Designing a nanobody against an AsnC/Lrp ligand-binding domain

The target is a bacterial protein containing the ligand-binding domain of an AsnC/Lrp transcription regulator. The site spans a helix, the strand beside it and a few nearby residues.

Target sequence: MSAFILMKVKPSSADRVLNEAKNIEEIKEVHLVTGIYDIIAVVEVNDLKKLGETVAEKIHCIDGVSSTITCIVVR

Starting nanobody: QVQLAESGGGLVQAGGSLRLSCAASGRTDSLYVQGWFRQAPGKERDFVAGIRVYTGSTYYADSVKGRFTITRDNYKNTLYLQMDSLKPEDTAVYYCKGVEYDGGAGQYNAVWGQGTLVTVSS

Computed backbone of the complex, before any changes:
Amino acid sequence: MSAFILMKVKPSSADRVLNEAKNIEEIKEVHLVTGIYDIIAVVEVNDLKKLGETVAEKIHCIDGVSSTITCIVVR
Amino acid sequence: QVQLAESGGGLVQAGGSLRLSCAASGRTDSLYVQGWFRQAPGKERDFVAGIRVYTGSTYYADSVKGRFTITRDNYKNTLYLQMDSLKPEDTAVYYCKGVEYDGGAGQYNAVWGQGTLVTVSS
Repeated sequence: MSAFILMKVKPSSADRVLNEAKNIEEIKEVHLVTGIYDIIAVVEVNDLKKLGETVAEKIHCIDGVSSTITCIVVR
Repeated sequence: QVQLAESGGGLVQAGGSLRLSCAASGRTDSLYVQGWFRQAPGKERDFVAGIRVYTGSTYYADSVKGRFTITRDNYKNTLYLQMDSLKPEDTAVYYCKGVEYDGGAGQYNAVWGQGTLVTVSS
């Protein structure tokens, strides 16, 4: 299953978050973006449990991540 | 919202031990993950240890593995960090972090405590 993770990060932390997110196995793409969010990551995992773990543990282990929204791909 | 309050920081000699506490209050049922971070003088704030609230699974930074133990009392909504074999390089302000889940929007939010100072003297 695939999901987009929309991230707000501290302004001074964007490069750190981008670089550290690249080390997360479940993240297949990560991009600094314009708009109301700062970073969008594409996550591929086998189930909702693994998705929650990836976001709450791995992504939120990176200092500078203030909030995330999980958008699960449905089509 | 969840509020987090750290306690237990202080001065300790190298090789000694200290236990930090983080009391959670407010909407504590929204906490999905908690952890400890630390910031040494002139350094960035770095991850120390984390725990999944509902399963008890723990994970640690390599620099503290084997010396620090994170635990949580789910009845008291209190997070602990047992720090053993302390070194001068462990001197930092230690922060309690929570990750709240807001199910209505699939949103996770970071919540931080005020920090507690740990000083390890040689």

All structures and outcomes here are computed predictions, untested in the laboratory. Residues are numbered sequentially along each chain, not by an antibody scheme. Each candidate makes replacements in the nanobody and is compared with the working design, the best so far, which at first is the starting sequence.

1. Does binding get worse or better with V33Y, Y108H and N109Y? The binder's Val33 rests on target Ala56, its Tyr108 covers target Val55, Ala56 and His60, and its Asn109 grazes target Ser66 and Ser67. Much worse, the prediction says. No reliable bound arrangement emerges, so the loss cannot be traced to one replacement.

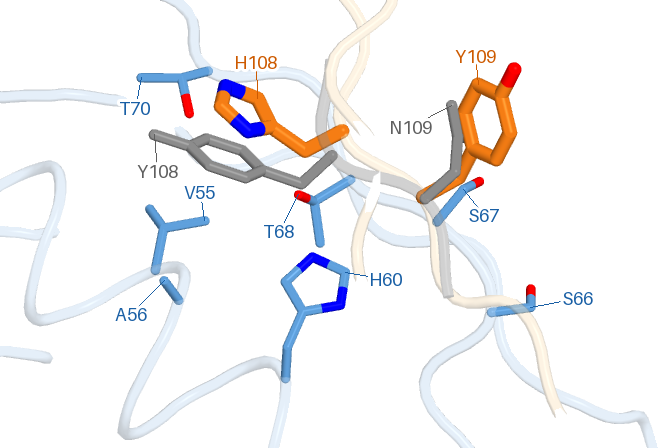
Y108H and N109Y near target Val55, Ala56, His60, Ser66 and Ser67, with old side chains gray, new ones orange and target residues blue. Dashes in these pictures mark polar contacts in a single prediction; only those that persist from model to model count as bonds in the text.

2. The binder's Arg52, in CDR2, lies against target Glu53 and Glu57, forming salt bridges with both. Would R52N change how it binds? Yes, it is predicted to bind much more strongly. Asn52 keeps a hydrogen bond to Glu57. The contacts do not explain why giving up salt bridges helps. This becomes the working design.

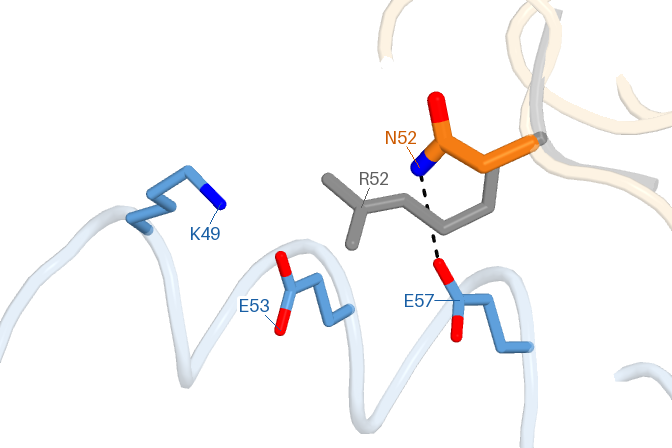
R52N beside target Glu53 and Glu57.

3. Are V33T, Q107E and Y108F likely to make the binder stickier? Its Val33 touches target Ala56, its Gln107 meets target Ile69, and its Tyr108 covers the helix. No, predicted binding is about unchanged, and the working design stays. All three positions keep their contacts, suggesting that the tyrosine's hydroxyl is dispensable.

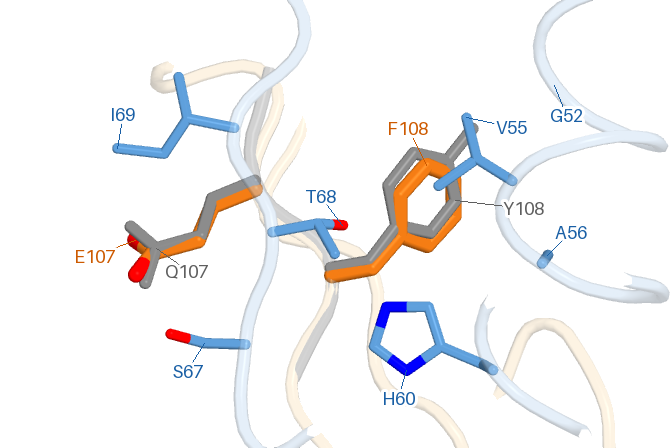
Y108F and Q107E with target Val55, Ala56, His60 and Ile69.

4. Besides covering the helix, the binder's Tyr108 makes a backbone hydrogen bond with target Thr68. Does Y108E hurt or help? It hurts predicted binding greatly. Glu108 keeps that bond and Val55, and adds another hydrogen bond to Thr68, but leaves Ala56 and His60. A carboxylate probably makes a poor cover for this largely nonpolar patch.

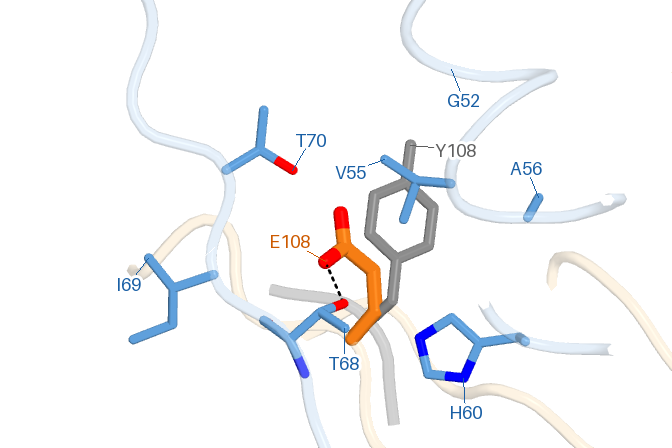
Y108E among target Val55, Ala56, His60 and Thr68.

5. The binder's Val99, in CDR3, leans on target His60. Would V99L make any difference? Yes, binding is predicted to be stronger. Leu99 reaches both His60 and Ala56, while the binder's Val33 slips back from Ala56. The longer nonpolar side chain likely fills the space against the helix better. The working design takes on Leu99.

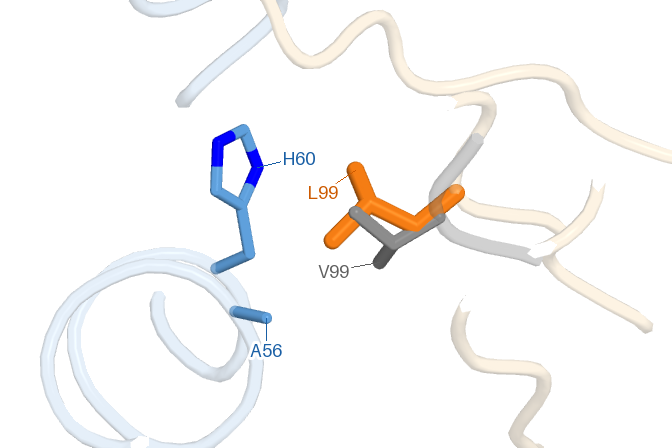
V99L against target Ala56 and His60.

6. Should N52R with Y54S give a stickier binder? Its Asn52 hydrogen-bonds to target Glu57, and its Tyr54 has no lasting target contact. Yes, the pair is predicted to be stickier, and both are kept. Arg52 forms a salt bridge with Glu57, now without Glu53, and Ser54 makes no consistent contact. Since removing arginine helped earlier, its value may depend on its surroundings, or the gain may come from Ser54.

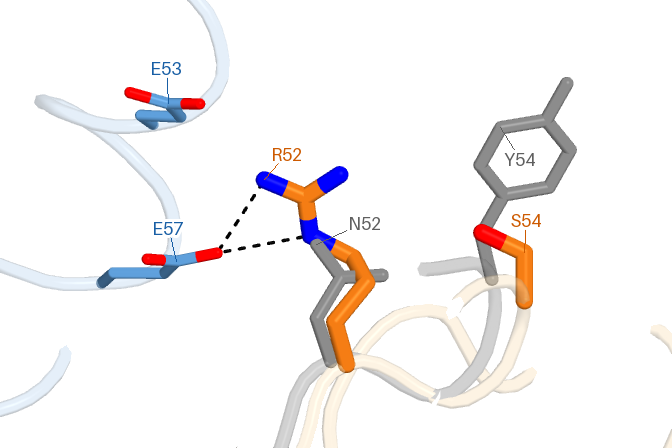
N52R and Y54S near target Glu53 and Glu57.

7. The binder's Gly106 pairs with target Thr70 through a backbone hydrogen bond. Is binding worse or better with G106L? Most likely neither, by the prediction. Leu106 keeps the bond and lays its side chain on Thr70, so there seems to be room here but little reward. The working design retains glycine.

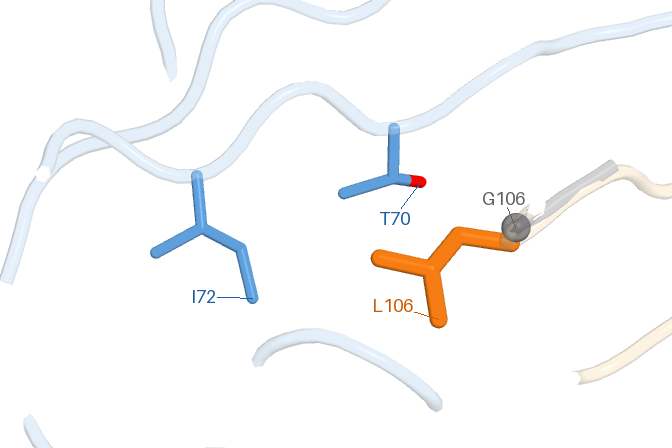
G106L beside target Thr70 and Ile72.

8. Would Y59V, K97M and A110V alter binding? The binder's Tyr59 sits on target Glu57 and Cys61, its Lys97 hydrogen-bonds to the backbone of target His60, and its Ala110 touches target Ser66 and pairs with its backbone. Yes, predicted binding is far weaker, and the complex has no dependable placement. Losing the ring, losing the amine or crowding the strand could each contribute.

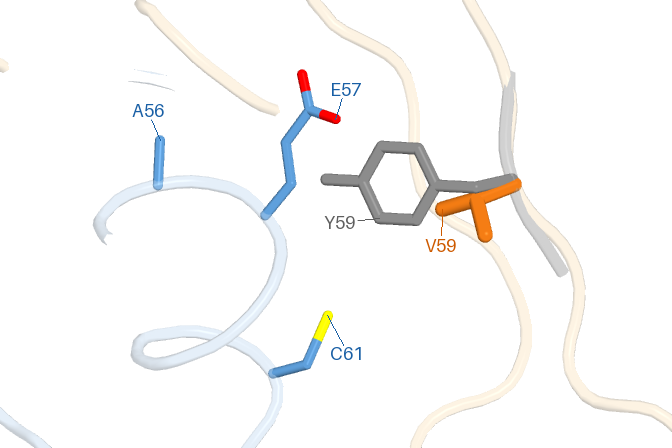
Y59V, with the variant laid onto the earlier design's pose, near target Ala56, Glu57 and Cys61.

9. The binder's Leu99 nestles against target Ala56 and His60. Is L99Y likely to add stickiness? No, the prediction is much less sticky. Tyr99 keeps His60 and hydrogen-bonds to the backbone of target Val65, but leaves Ala56. The binder's Arg52 also loses its salt bridge and its Tyr108 loses target Val55. Despite some new contacts nearby, the bulky ring appears to unsettle the fit.

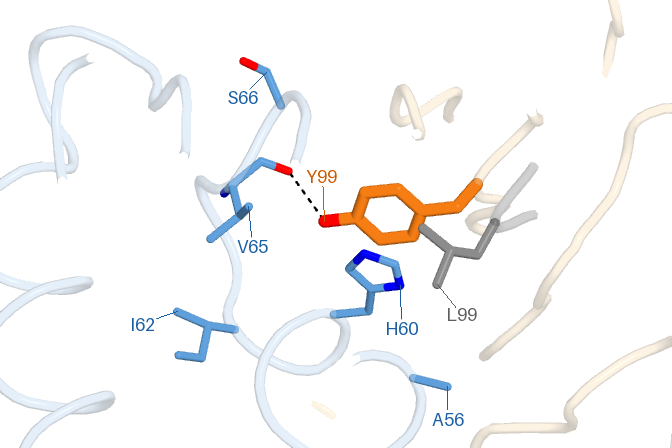
L99Y with target Ala56, His60 and Val65.

10. Does Y108N, replacing the binder's ring over target Val55, Ala56 and His60, weaken or strengthen binding? It is predicted to weaken it sharply. Asn108 keeps only His60 of the three, though it adds a hydrogen bond to target Thr68. The binder's Tyr32 leaves Ala56, and its Gly106 loses the backbone bond to target Thr70. The ring may help seat its neighbors.

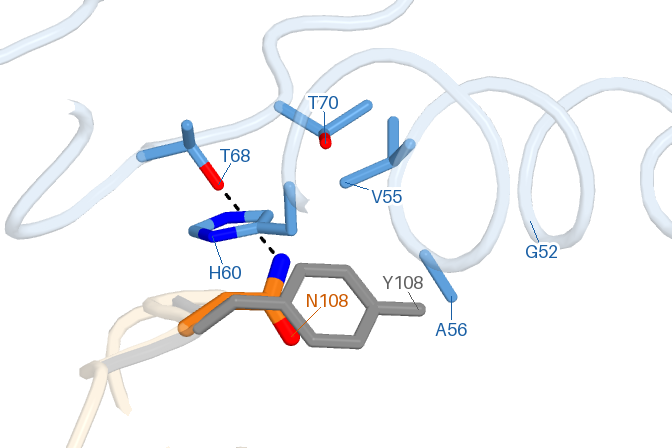
Y108N among target Val55, Ala56, His60 and Thr68.

11. The binder's Val33 now only brushes target Ala56, while its Leu99 contacts Ala56 and His60. Would V33F with L99F bind any differently? Yes, far more weakly in the prediction. Phe33 meets target Glu57, His60 and Cys61, and Phe99 meets His60 and Val65, but neither holds Ala56, and the binder's Tyr32 loses it too. Phe99 resembles Tyr99 in this, although either new ring could be responsible.

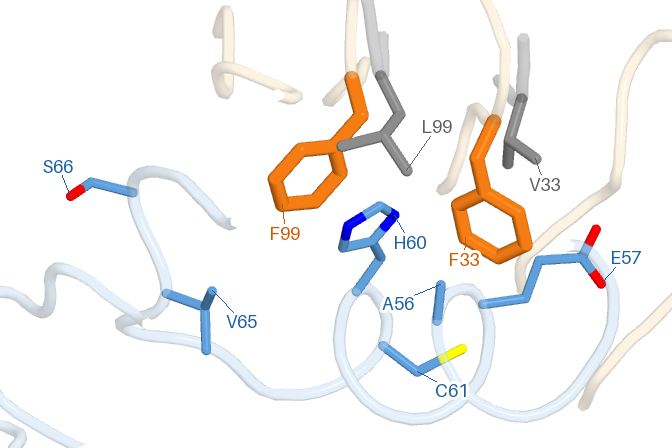
L99F and V33F with target Ala56, Glu57, His60, Cys61 and Val65.

12. Might Y108S, where the binder's tyrosine spans target Val55, Ala56 and His60, make it stickier? No, it is expected to be far less sticky. Ser108 keeps His60 and the backbone bond to target Thr68, but is presumably too short to cover Val55 and Ala56.

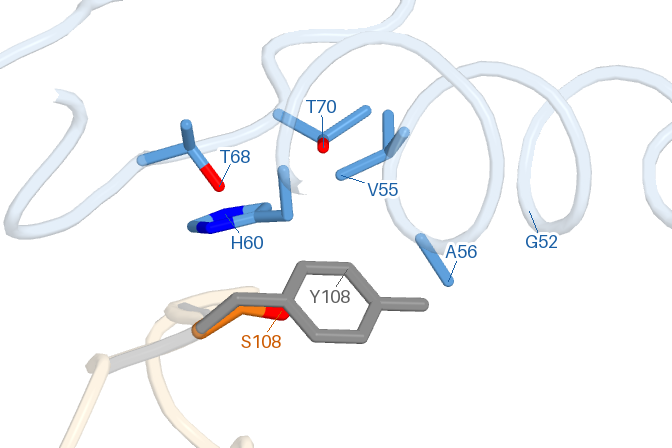
Y108S near target Val55, Ala56, His60 and Thr68.

13. The binder's Tyr59 lies across target Glu57 and Cys61. Is Y59D a change for worse or better? For much worse, in predicted binding. Asp59 holds no steady contact, and the binder's Phe37 comes away from target Asp63. The replacement removes a broad packing surface and puts negative charge near Glu57, both plausible costs.

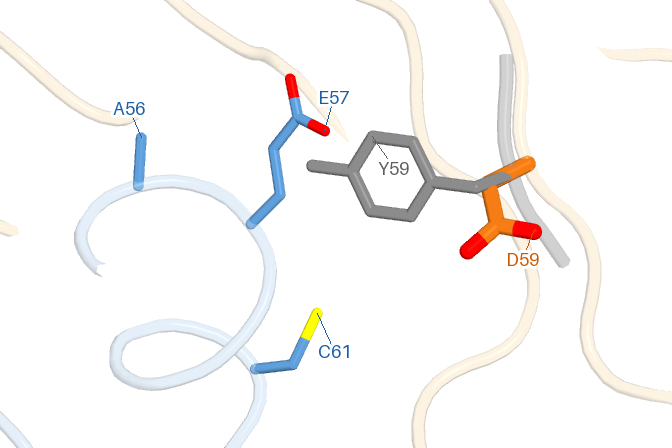
Y59D near target Glu57 and Cys61.

14. Would L99V, G106Y and Q107M shift binding? The binder's Leu99 touches target Ala56 and His60, its Gly106 pairs with target Thr70, and its Gln107 rests on target Ile69. Yes, it is predicted to be much weaker. Tyr106 adds side-chain contact with Thr70, Met107 keeps Ile69, and Val99 gives up Ala56 to the binder's Val33. Undoing the helpful leucine is a likely contributor, though it is not isolated here.

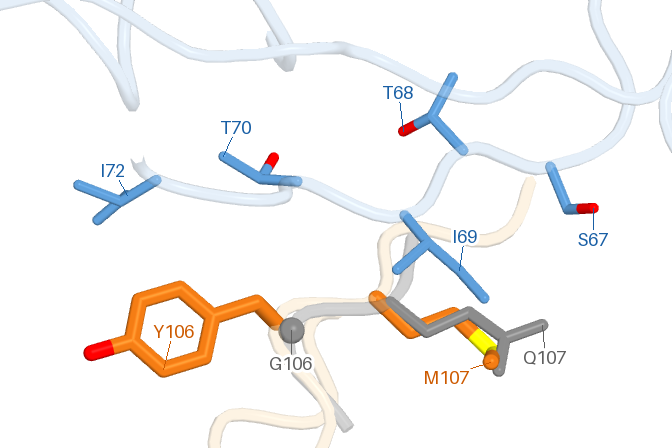
G106Y and Q107M along target Ile69 and Thr70.

15. The binder's Tyr32 touches target Ala56, and its Gly106 bonds to the backbone of target Thr70. Are Y32D and G106Y likely to increase stickiness? No, the prediction is essentially level, so neither is kept. Asp32 drops away from the target, while Tyr106 keeps the backbone bond and leans on Thr70. Both positions may be tolerant, or a loss and a gain may cancel.

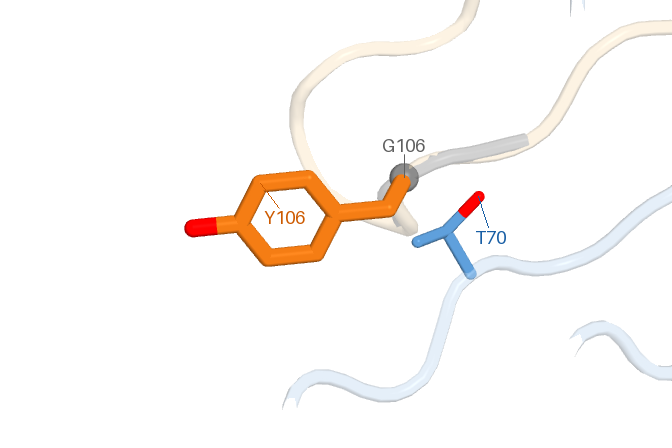
G106Y beside target Thr70.

16. Does binding fall or rise with Y108R, replacing the binder's tyrosine on target Val55, Ala56 and His60? It is predicted to fall steeply. Arg108 retains only the backbone bond to target Thr68, and the binder's Tyr32 and Leu99 both lose Ala56. Length apparently cannot substitute for an uncharged ring.

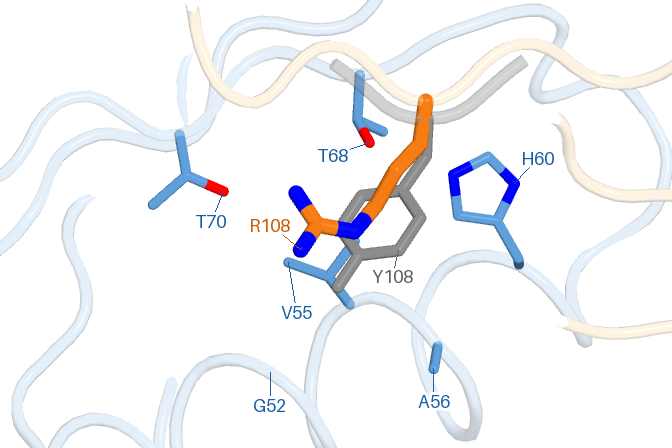
Y108R near target Val55, Ala56, His60 and Thr68.

17. Would V33T, G106L and N109T change binding? The binder's Val33 skims target Ala56, its Gly106 pairs with target Thr70, and its Asn109 grazes target Ser66 and Ser67. Yes, it is predicted to be stronger, and all three enter the working design. Thr33 lightly touches Ala56 and Glu57, Leu106 lies on Thr70, and Thr109 settles on Ser67, while the binder's Ala110 loses its packing against Ser66. Threonine's liking for strands may help at 109, but G106L alone made little difference, and the other two are never tested singly.

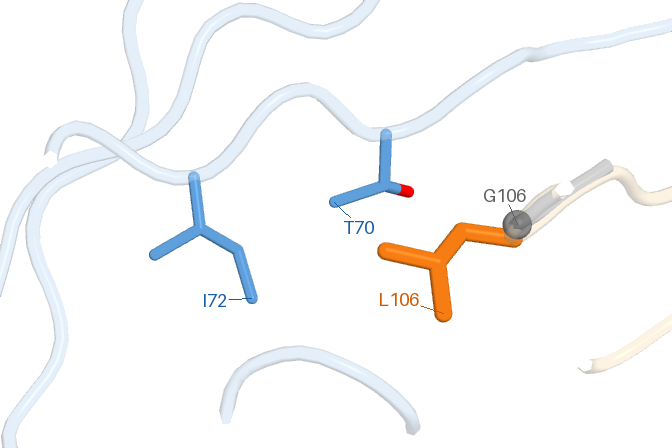
G106L with target Thr70 and Ile72.

This candidate is the best overall, with a confidently modelled interface and much better predicted binding than the start. It carries V33T, Y54S, V99L, G106L and N109T, with position 52 back at arginine.

Final nanobody: QVQLAESGGGLVQAGGSLRLSCAASGRTDSLYTQGWFRQAPGKERDFVAGIRVSTGSTYYADSVKGRFTITRDNYKNTLYLQMDSLKPEDTAVYYCKGLEYDGGALQYTAVWGQGTLVTVSS

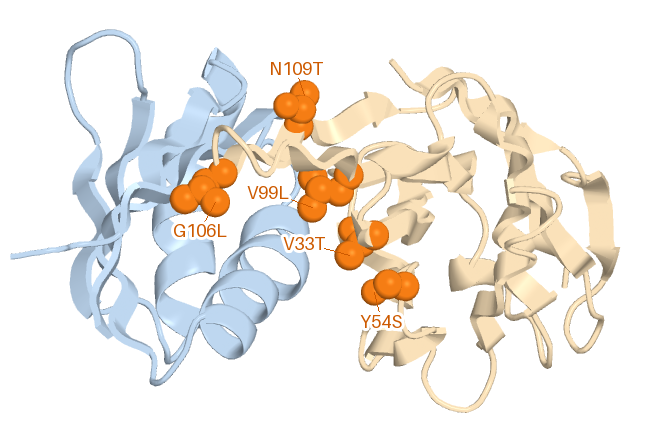
The final complex, target pale blue and binder pale orange, with side chains that differ from the start as orange spheres.

The predictions favor a binder that covers target Val55, Ala56 and His60 while pairing its CDR3 backbone with target Ser66, Thr68 and Thr70. At binder position 108 they favor tyrosine, with phenylalanine apparently tolerated, and disfavor small polar or charged side chains even when these add hydrogen bonds. At 99, leucine does better than valine or the rings tried. At 59, they favor keeping tyrosine on target Glu57 and Cys61 and avoiding aspartate. Position 106 accepts larger side chains, while the preference at 52 is unsettled.

The binder's framework also contributes, with Phe37 and Phe47 on target Cys61, Glu44 and Asp46 paired with target Arg16, and Arg45 with target Asp63. These residues are never varied, so their importance is untested. The most consistent predicted costs come from giving up close packing on the helix, especially around target Ala56.